User: This site asks a lot of one nanobody. It mixes greasy helix side chains, acidic groups, a glycine-rich strand and stretches of exposed backbone, so a binder needs oil in some places and polar or charged groups in others. The target is an archaeal YbaK/aminoacyl-tRNA synthetase-associated domain-containing protein.

Target sequence: MGILQLKLIKELLDGNKIFYNVSEHEPVYTSEQAARVRGVDLKTGVKALVLRREDGGYVMGLVAGDRKIDLKKLAGVVGTKKLRLASPQEVLEITGCEVGSVHPFGNLHGLPVYLDSSILENDMVNFNAGLHTVSIQMKAKDLIKVIKPVIDSFSRL
Starting nanobody, the first reference: QVQLVETGGGSVQAGDSLTLSCAASERSSNIYKMGWYRQVPGKEREPVAALYLPVGLTNYADSVEGRFTISRDNAKNTMYLRMSSLKPEDTAVYYCAAVLLRNGRGARIYWGQGTQVTVSS

The two are predicted to dock like this:
């Protein structure tokens, strides 16, 4: 099992005086399930994907719940020839989270974070807080303020 | 590149305490996270405890919360895992790890060689 990340996220957000809501719900494993349980539009979801560079380094890509990551575009943004999704074991070791429960604060793990510009079309965003049963809601602007990601376009519908 | 060396493993009885040490070969301002993981034969390595260096916070697996304490001596570049109230199910090879950010090339995790902890009932 992964290390509980919710405590870390709360301390990070509280330390930055960020307003956020925490909700507990039945387990969700897909963006569609999460949107349904949260009662929000799919596009407000933030998917956090751990990616491995060809040279063995890891980064995090953030895309809206209604979009798919474009690995070729992101590889160009990152400056590497190829990217692949990290395996479930790699995700667990790097983030302490199970696949599908990864939160977007890759900066906590030393991961460079890349945020797809489609996320900024939302005022409020929703994401898993390191558990399949816990979601956080906050302003997209505040997410950027805390993470300080590289923002670019690397998704498709 | 950092090398990590675990010491302090051994055999103890249920209820005993044990402290593991992890020495890093060099000091590095690039270390973002240090942690302890464990592996039981036939299972995947699992996280046990983590120290998040930029924020100074610690985090534990549910199975060890309240019994294990991760800490770091900044001056010695050494991380510790104090394990109290040990149970037979804590028997595993324990690995320390460090996550470093490599000059714009992403994060990389470095592993120690592992140290065996055996807890008898």
């Amino acid at each position: 099992m992964g290390i509980l990340q919710l405590k870390l996220i709360k301390e990070l957000l509280d330390g930055n005086k960020i307003f956020y809501n925490v909700s507990e719900h039945e387990p969700v494993y897909t963006s569609e399930q999460a949107a349904r349980v949260r009662g929000v539009d799919l596009k407000t979801g933030v998917k956090a994907l751990v990616l491995r560079r060809e040279d063995g380094g890891y980064v995090m890509g953030l895309v809206a719940g209604d979009r798919k990551i474009d690995l070729k575009k992101l590889a160009g943004v990152v400056g590497t020839k190829k990217l692949r999704l990290a395996s479930p074991q790699e995700v667990l070791e790097i983030t302490g989270c199970e696949v599908g429960s990864v939160h977007p604060f890759g900066n906590l793990h030393g991961l460079p974070v890349y945020l797809d510009s489609s996320i900024l079309e939302n005022d409020m965003v929703n994401f898993n807080a390191g558990l399949h049963t816990v979601s956080i809601q906050m302003k997209a602007k505040d997410l950027i303020k805390v993470i300080k990601p590289v923002i670019d376009s690397f998704s498709r519908l | 590149q950092v090398q990590l060396v675990e010491t302090g493993g051994g055999s103890v009885q249920a209820g005993d305490s044990l402290t593991l040490s992890c020495a890093a070969s060099e000091r590095s301002s690039n270390i973002y996270k240090m942690g302890w993981y464990r592996q039981v034969p036939g299972k995947e390595r699992e996280p046990v405890a983590a120290l998040y260096l930029p924020v100074g916070l610690t985090n534990y697996a549910d199975s060890v919360e309240g019994r294990f304490t991760i800490s770091r001596d900044n001056a010695k570049n050494t991380m510790y895992l104090r394990m109290s109230s040990l149970k037979p199910e804590d028997t595993a090879v324990y690995y320390c790890a460090a996550v470093l950010l490599r000059n714009g090339r992403g994060a990389r995790i470095y592993w120690g060689q592992g140290t065996q902890v055996t807890v008898s009932s």

How far can the answers be trusted?

Advisor: Structures and affinity changes here are all computed predictions; nothing has been measured, and whether any of these designs binds is unknown. Numbering runs sequentially along each chain. In the starting model, the nanobody's CDR2 lies against the target's L8 and E11, its CDR3 runs beside R53 to Y58, and its framework R45 forms a salt bridge with the target's E93.

User: Start in CDR2, with N59D. What does N59 do?

Advisor: N59 packs against the target's I3, and its side chain hydrogen-bonds to the backbone of L4. N59D is expected to reduce affinity greatly, so the reference stays as it is. D59 still rests on L4, but the hydrogen bond is gone and binder P47 moves from I3 to M1. The two side chains are nearly the same size, so the likely problem is trading a neutral amide for a negative charge.

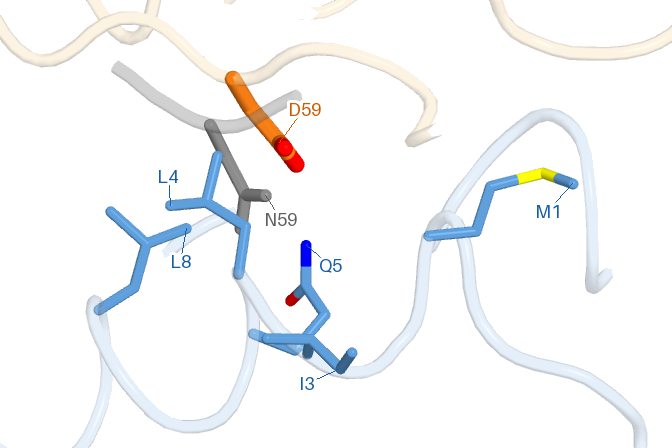
N59D in close-up, with the old side chain gray, the new one orange and target residues M1, I3, L4, Q5 and L8 blue. The close-ups each come from a single predicted structure, whose polar contacts are dashed; the text follows the consensus of the predictions, so the two can differ.

User: Now CDR3. What about R105K, which keeps the positive charge?

Advisor: R105 makes a salt bridge with the target's D55, and its backbone hydrogen-bonds to R53. Predicted affinity increases with R105K, which becomes the new reference. K105 keeps the backbone bond but not the salt bridge, which binder R108 now makes with D55 instead. Binder D62 also packs against L4. Perhaps the acidic spot is still satisfied, only by a different arginine, though that alone doesn't explain a gain.

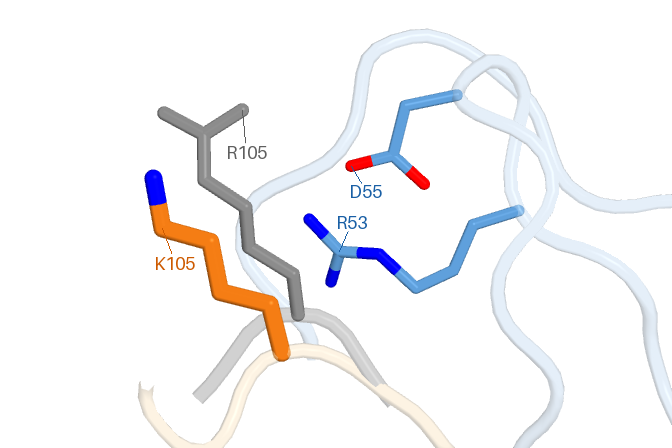
R105K in close-up beside target residues R53 and D55.

User: Next door is a glycine. What does G106A change?

Advisor: G106 has no side chain and makes only light contact with the target's R53, G57, Y58, V59 and P112. With G106A, predicted affinity increases again, and the mutation is carried forward. A106 now packs against G57, while K105's backbone bond to R53 and D62's contact with L4 disappear. A small methyl group probably fills space that glycine leaves empty.

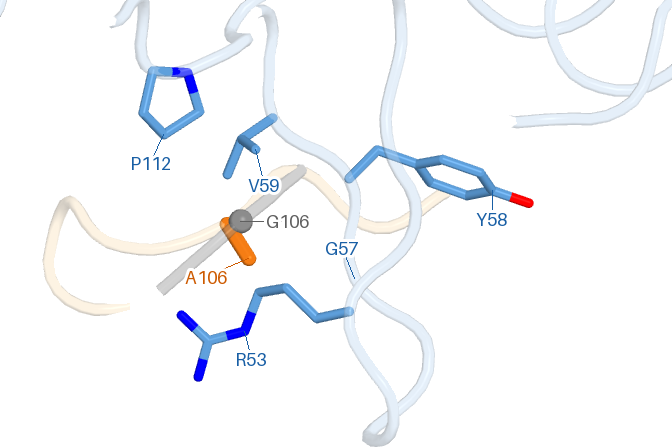
G106A in close-up, with target residues R53, G57, Y58, V59 and P112.

User: Take a double variant, K33Q in CDR1 with L57M in CDR2. What is at stake?

Advisor: K33 hydrogen-bonds to the backbone of the target's I94 and to H109, while L57 packs against L8 and E11. The pair is expected to reduce affinity severely, and the reference is kept. The model no longer settles on a way of docking, so there are no new contacts to read. Losing the lysine's charge may matter, but this variant can't separate the two mutations.

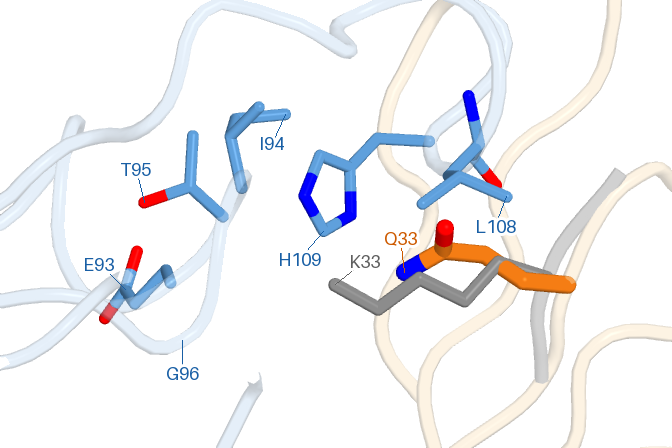
K33Q in close-up, laid onto the earlier design's pose, with target residues E93, I94, T95, G96, L108 and H109.

User: And A107P, further along CDR3?

Advisor: A107 pairs backbone to backbone with the target's Y58 and packs against L111. Predicted affinity decreases sharply with A107P, so alanine stays. Here too the docked arrangement becomes uncertain. Proline lacks the backbone N–H and stiffens the chain, either of which could disrupt pairing with a strand.

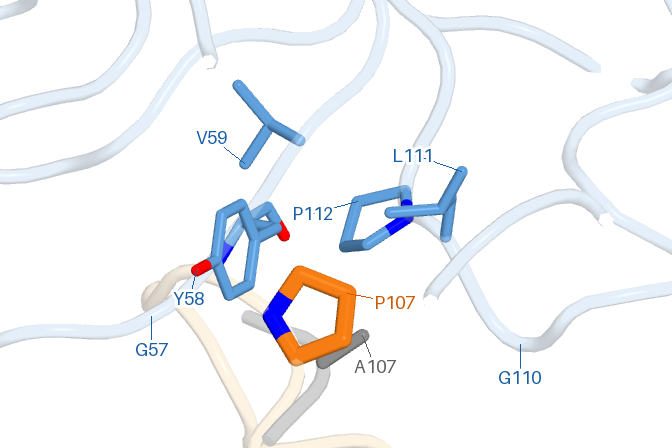
A107P in close-up, laid onto the earlier design's pose, with target residues G57, Y58, V59, G110, L111 and P112.

User: Back to CDR2 for Y52I. Could a greasy side chain replace the tyrosine?

Advisor: In the reference, Y52 packs against the target's L8, L108 and H109. Y52I is expected to reduce affinity by a wide margin and is not kept. I52 only grazes L8 and L108. Binder Y32 picks up contact with N107, including a hydrogen bond to its backbone, but K33 loses its bond to H109 and P47 its contact with G2. Isoleucine is smaller and has no aromatic ring, so it probably covers too little of this patch.

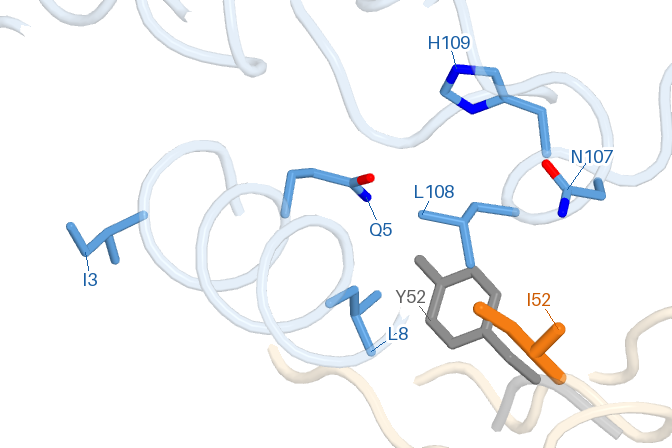
Y52I in close-up, with target residues I3, Q5, L8, N107, L108 and H109.

User: Then try keeping the ring: Y52F, combined with R108K in CDR3.

Advisor: Y52 covers the same three residues as before, and R108 hydrogen-bonds through its side chain to the backbone of the target's D55. Together, the mutations bring a large decrease in predicted affinity, and both are dropped. The model finds no dependable docking for the pair. Y52F removes a hydroxyl and R108K swaps one positive group for another, but the blame can't be assigned from this variant.

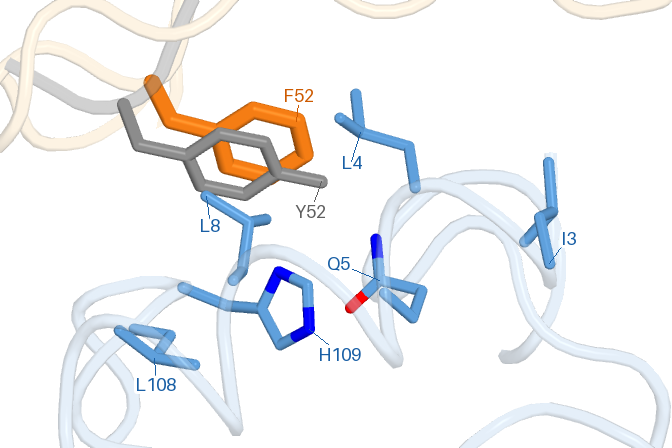
Y52F in close-up, with target residues I3, L4, Q5, L8, L108 and H109.

User: Does R108 tolerate a change by itself, say R108N?

Advisor: The side chain at stake is the one bonded to D55's backbone. Predicted affinity stays about the same with R108N, so the reference is unchanged. N108 lightly touches the target's G56 and G57 and no longer bonds to D55, while K105's backbone regains its bond to R53. The arginine's charge and reach are probably not essential here.

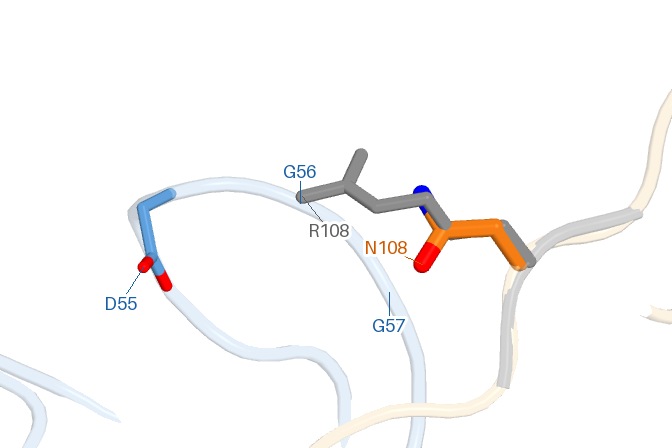
R108N in close-up, with target residues D55, G56 and G57.

User: Position 52 again, with leucine: Y52L.

Advisor: The tyrosine still spans L8, L108 and H109 on the target. A steep drop in predicted affinity follows Y52L, and Y52 remains. L52 holds on to L8 alone, and binder N59 now leans on L8 as well. As with isoleucine, a smaller side chain without a ring likely leaves part of the surface uncovered.

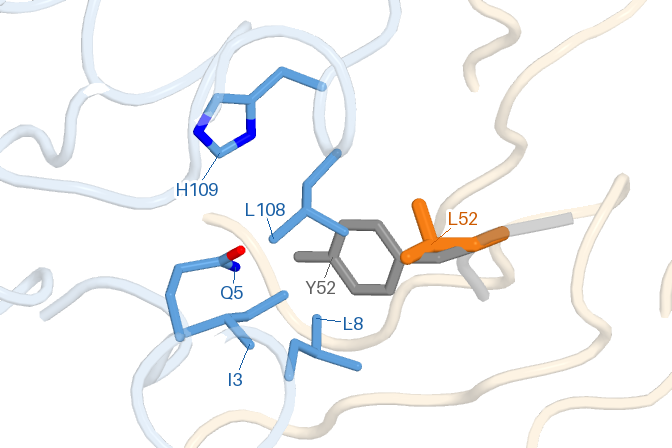
Y52L in close-up, with target residues I3, Q5, L8, L108 and H109.

User: What about adding an aromatic in CDR3, with L101Y?

Advisor: L101 packs against the target's P112. L101Y is expected to reduce affinity strongly, so leucine is retained. Y101 still packs against P112, and R108 gains contact with D55, so the listed contacts don't account for the loss. Tyrosine's greater bulk or its polar hydroxyl may suit this spot poorly.

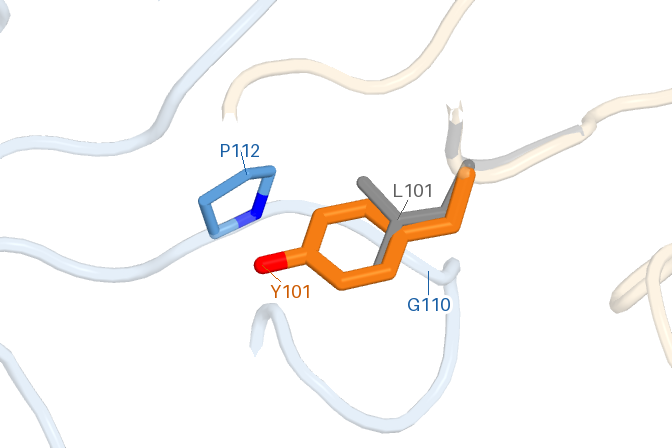
L101Y in close-up, with target residues G110 and P112.

User: N59 failed to take a charge. Does N59Y fare differently?

Advisor: N59 still packs against the target's I3 and bonds to L4's backbone. Predicted affinity again decreases greatly, and the reference keeps N59. Y59 reaches M1 instead, and both original contacts vanish. The neighbors shift too: P47 trades G2 and I3 for M1, and K33 bonds to the backbone of E93 rather than to H109. A large ring probably can't replace a compact amide here.

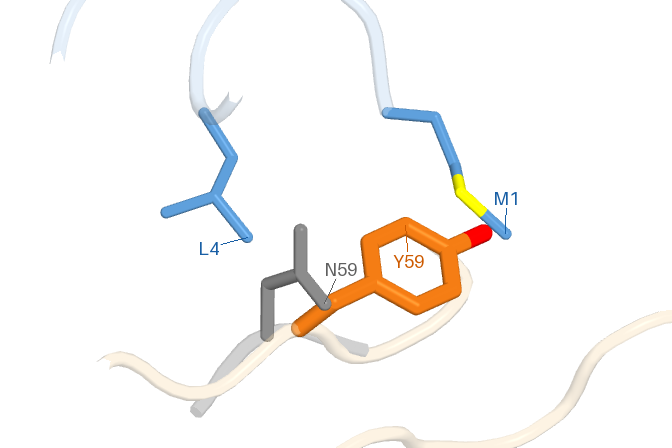
N59Y in close-up, with the old binder laid onto the new pose and target residues M1 and L4.

User: Now a CDR3 pair, V99I with A106Q.

Advisor: V99 only brushes the target's H109, and A106 packs against G57. This pair is expected to enhance affinity, so both mutations enter the reference. I99 packs against I94. Q106 packs against R53 and G57, and its side chain hydrogen-bonds to D55 and to G57's backbone. A107 also gains contact with Y58, while Y52 loses H109. More greasy surface at 99 and a longer polar side chain at 106 could both help, but their shares are unknown.

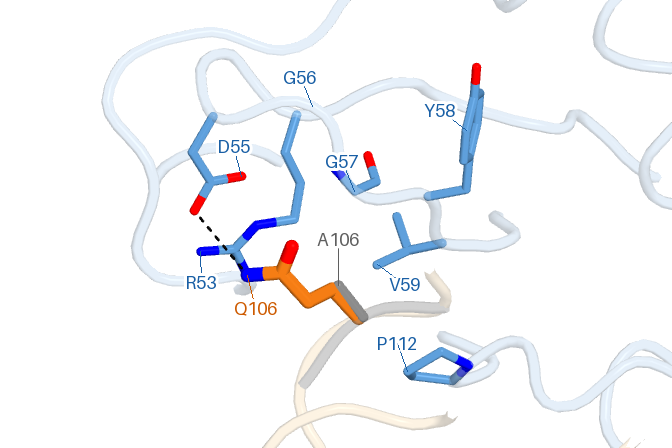
A106Q in close-up, with target residues R53, D55, G56, G57, Y58, V59 and P112.

User: Return to K33, this time alone: K33N.

Advisor: K33 bonds to I94's backbone and to H109, and now packs against H109 as well. K33N brings a severe predicted loss of affinity, and lysine stays. No reliable docking emerges. Asparagine is polar but shorter and uncharged, so it probably can't do the lysine's work.

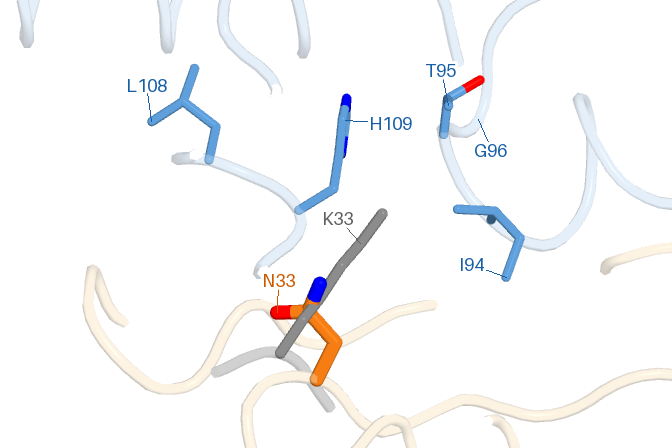
K33N in close-up, with target residues I94, T95, G96, L108 and H109.

User: And L101M, which is greasy but has no ring?

Advisor: L101 rests on the target's P112. Predicted affinity is essentially unchanged, so L101M is not adopted. M101 touches both G110 and P112; Y52 regains H109, and A107 loses Y58. Methionine is close to leucine in size and character, which likely explains the tolerance.

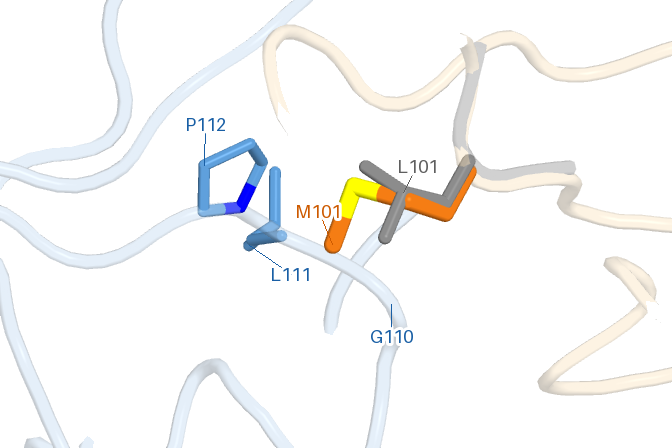
L101M in close-up, with target residues G110, L111 and P112.

User: Does R108 need to be polar at all? Consider R108I.

Advisor: R108 bonds to D55's backbone and packs against the target's G56 and G57. R108I is expected to leave affinity about where it was, and the reference stands. I108 just skims the two glycines. Y52 gains a hydrogen bond to Q5 but loses L108, while K33 no longer packs against H109, nor P47 against G2. Neither charge nor polarity seems to be required at 108.

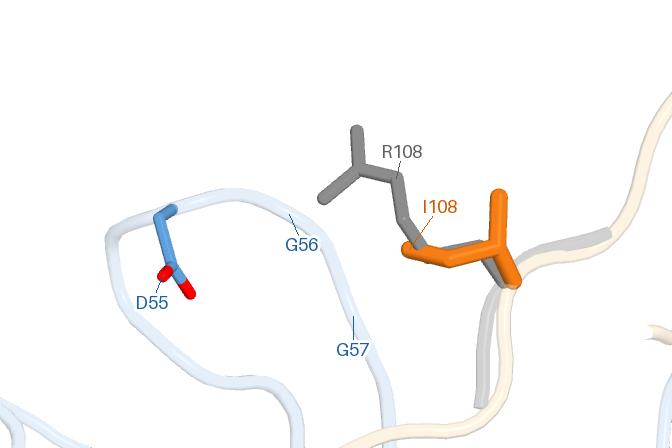
R108I in close-up, with target residues D55, G56 and G57.

User: One more at 33: K33Y.

Advisor: The lysine's contacts are still I94's backbone and H109. Predicted affinity falls steeply with K33Y, and K33 is kept. Once more the docking is unsettled. Tyrosine offers size and a hydroxyl but no positive charge, which is the feature all the replacements at 33 lack.

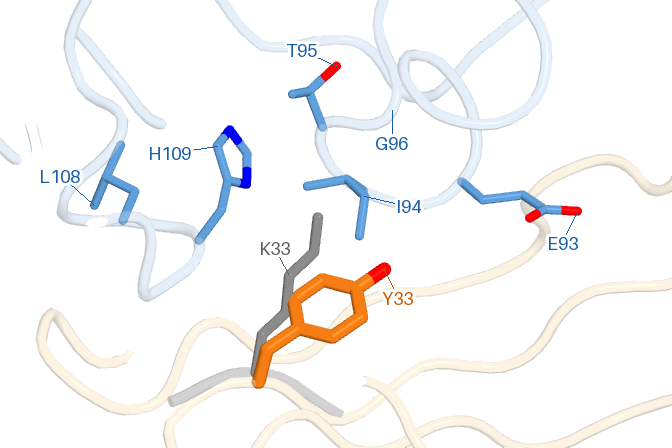
K33Y in close-up, laid onto the earlier design's pose, with target residues E93, I94, T95, G96, L108 and H109.

User: And A50G, at the edge of CDR2?

Advisor: A50 makes only slight contact with the target's I3. A50G leaves predicted affinity about the same and isn't carried forward. G50 has no lasting contact. Binder P54 now packs against L108 and V55 against E11 and L12, while K33 loses H109 and P47 loses G2. Such a small side chain probably contributes little directly.

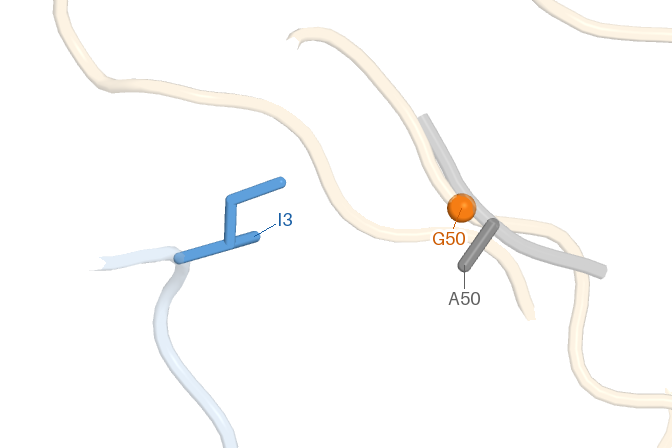
A50G in close-up, with target residue I3.

User: Which design is best overall, then?

Advisor: The reference that carries V99I, R105K and G106Q, the last reached by way of alanine. Its predicted affinity is far higher than the starting nanobody's.

Best design: QVQLVETGGGSVQAGDSLTLSCAASERSSNIYKMGWYRQVPGKEREPVAALYLPVGLTNYADSVEGRFTISRDNAKNTMYLRMSSLKPEDTAVYYCAAILLRNGKQARIYWGQGTQVTVSS

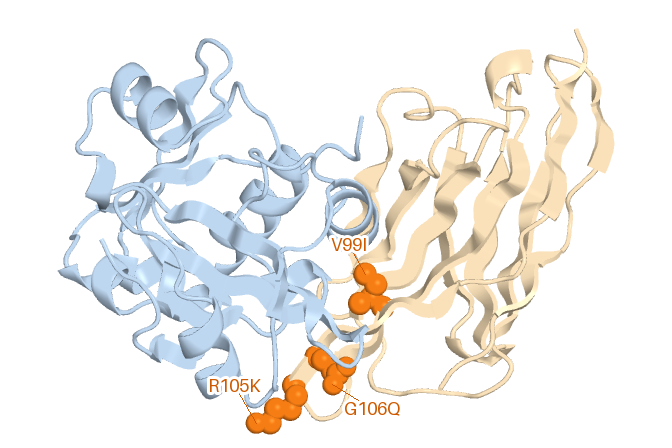
The whole final complex, with the target pale blue, the binder pale orange and the side chains that differ from the start shown as orange spheres.

User: What does this target want from a binder?

Advisor: The predictions favor a lysine at 33, facing I94 and H109: asparagine and tyrosine each cost heavily, as did glutamine alongside L57M. At 52 they favor tyrosine over the smaller isoleucine and leucine; phenylalanine also failed, but only together with R108K. At 59, keep the compact, neutral asparagine that bonds to L4's backbone, and avoid a negative charge or a large ring.

In CDR3, position 101 suits a flexible greasy side chain, leucine or methionine, rather than tyrosine. Avoid proline at 107, where the backbone pairs with Y58. Lysine is favored over arginine at 105. At 106, alanine improves on glycine, and glutamine looks better still, though it arrived with V99I, so neither can claim that gain alone. Positions 108 and 50 are more forgiving: asparagine or isoleucine at 108, and glycine at 50, change little.

Framework residues Y37, R45, P47 and W111 also touch the target in the final model, but no variant tests them, so keeping them is simply the cautious choice.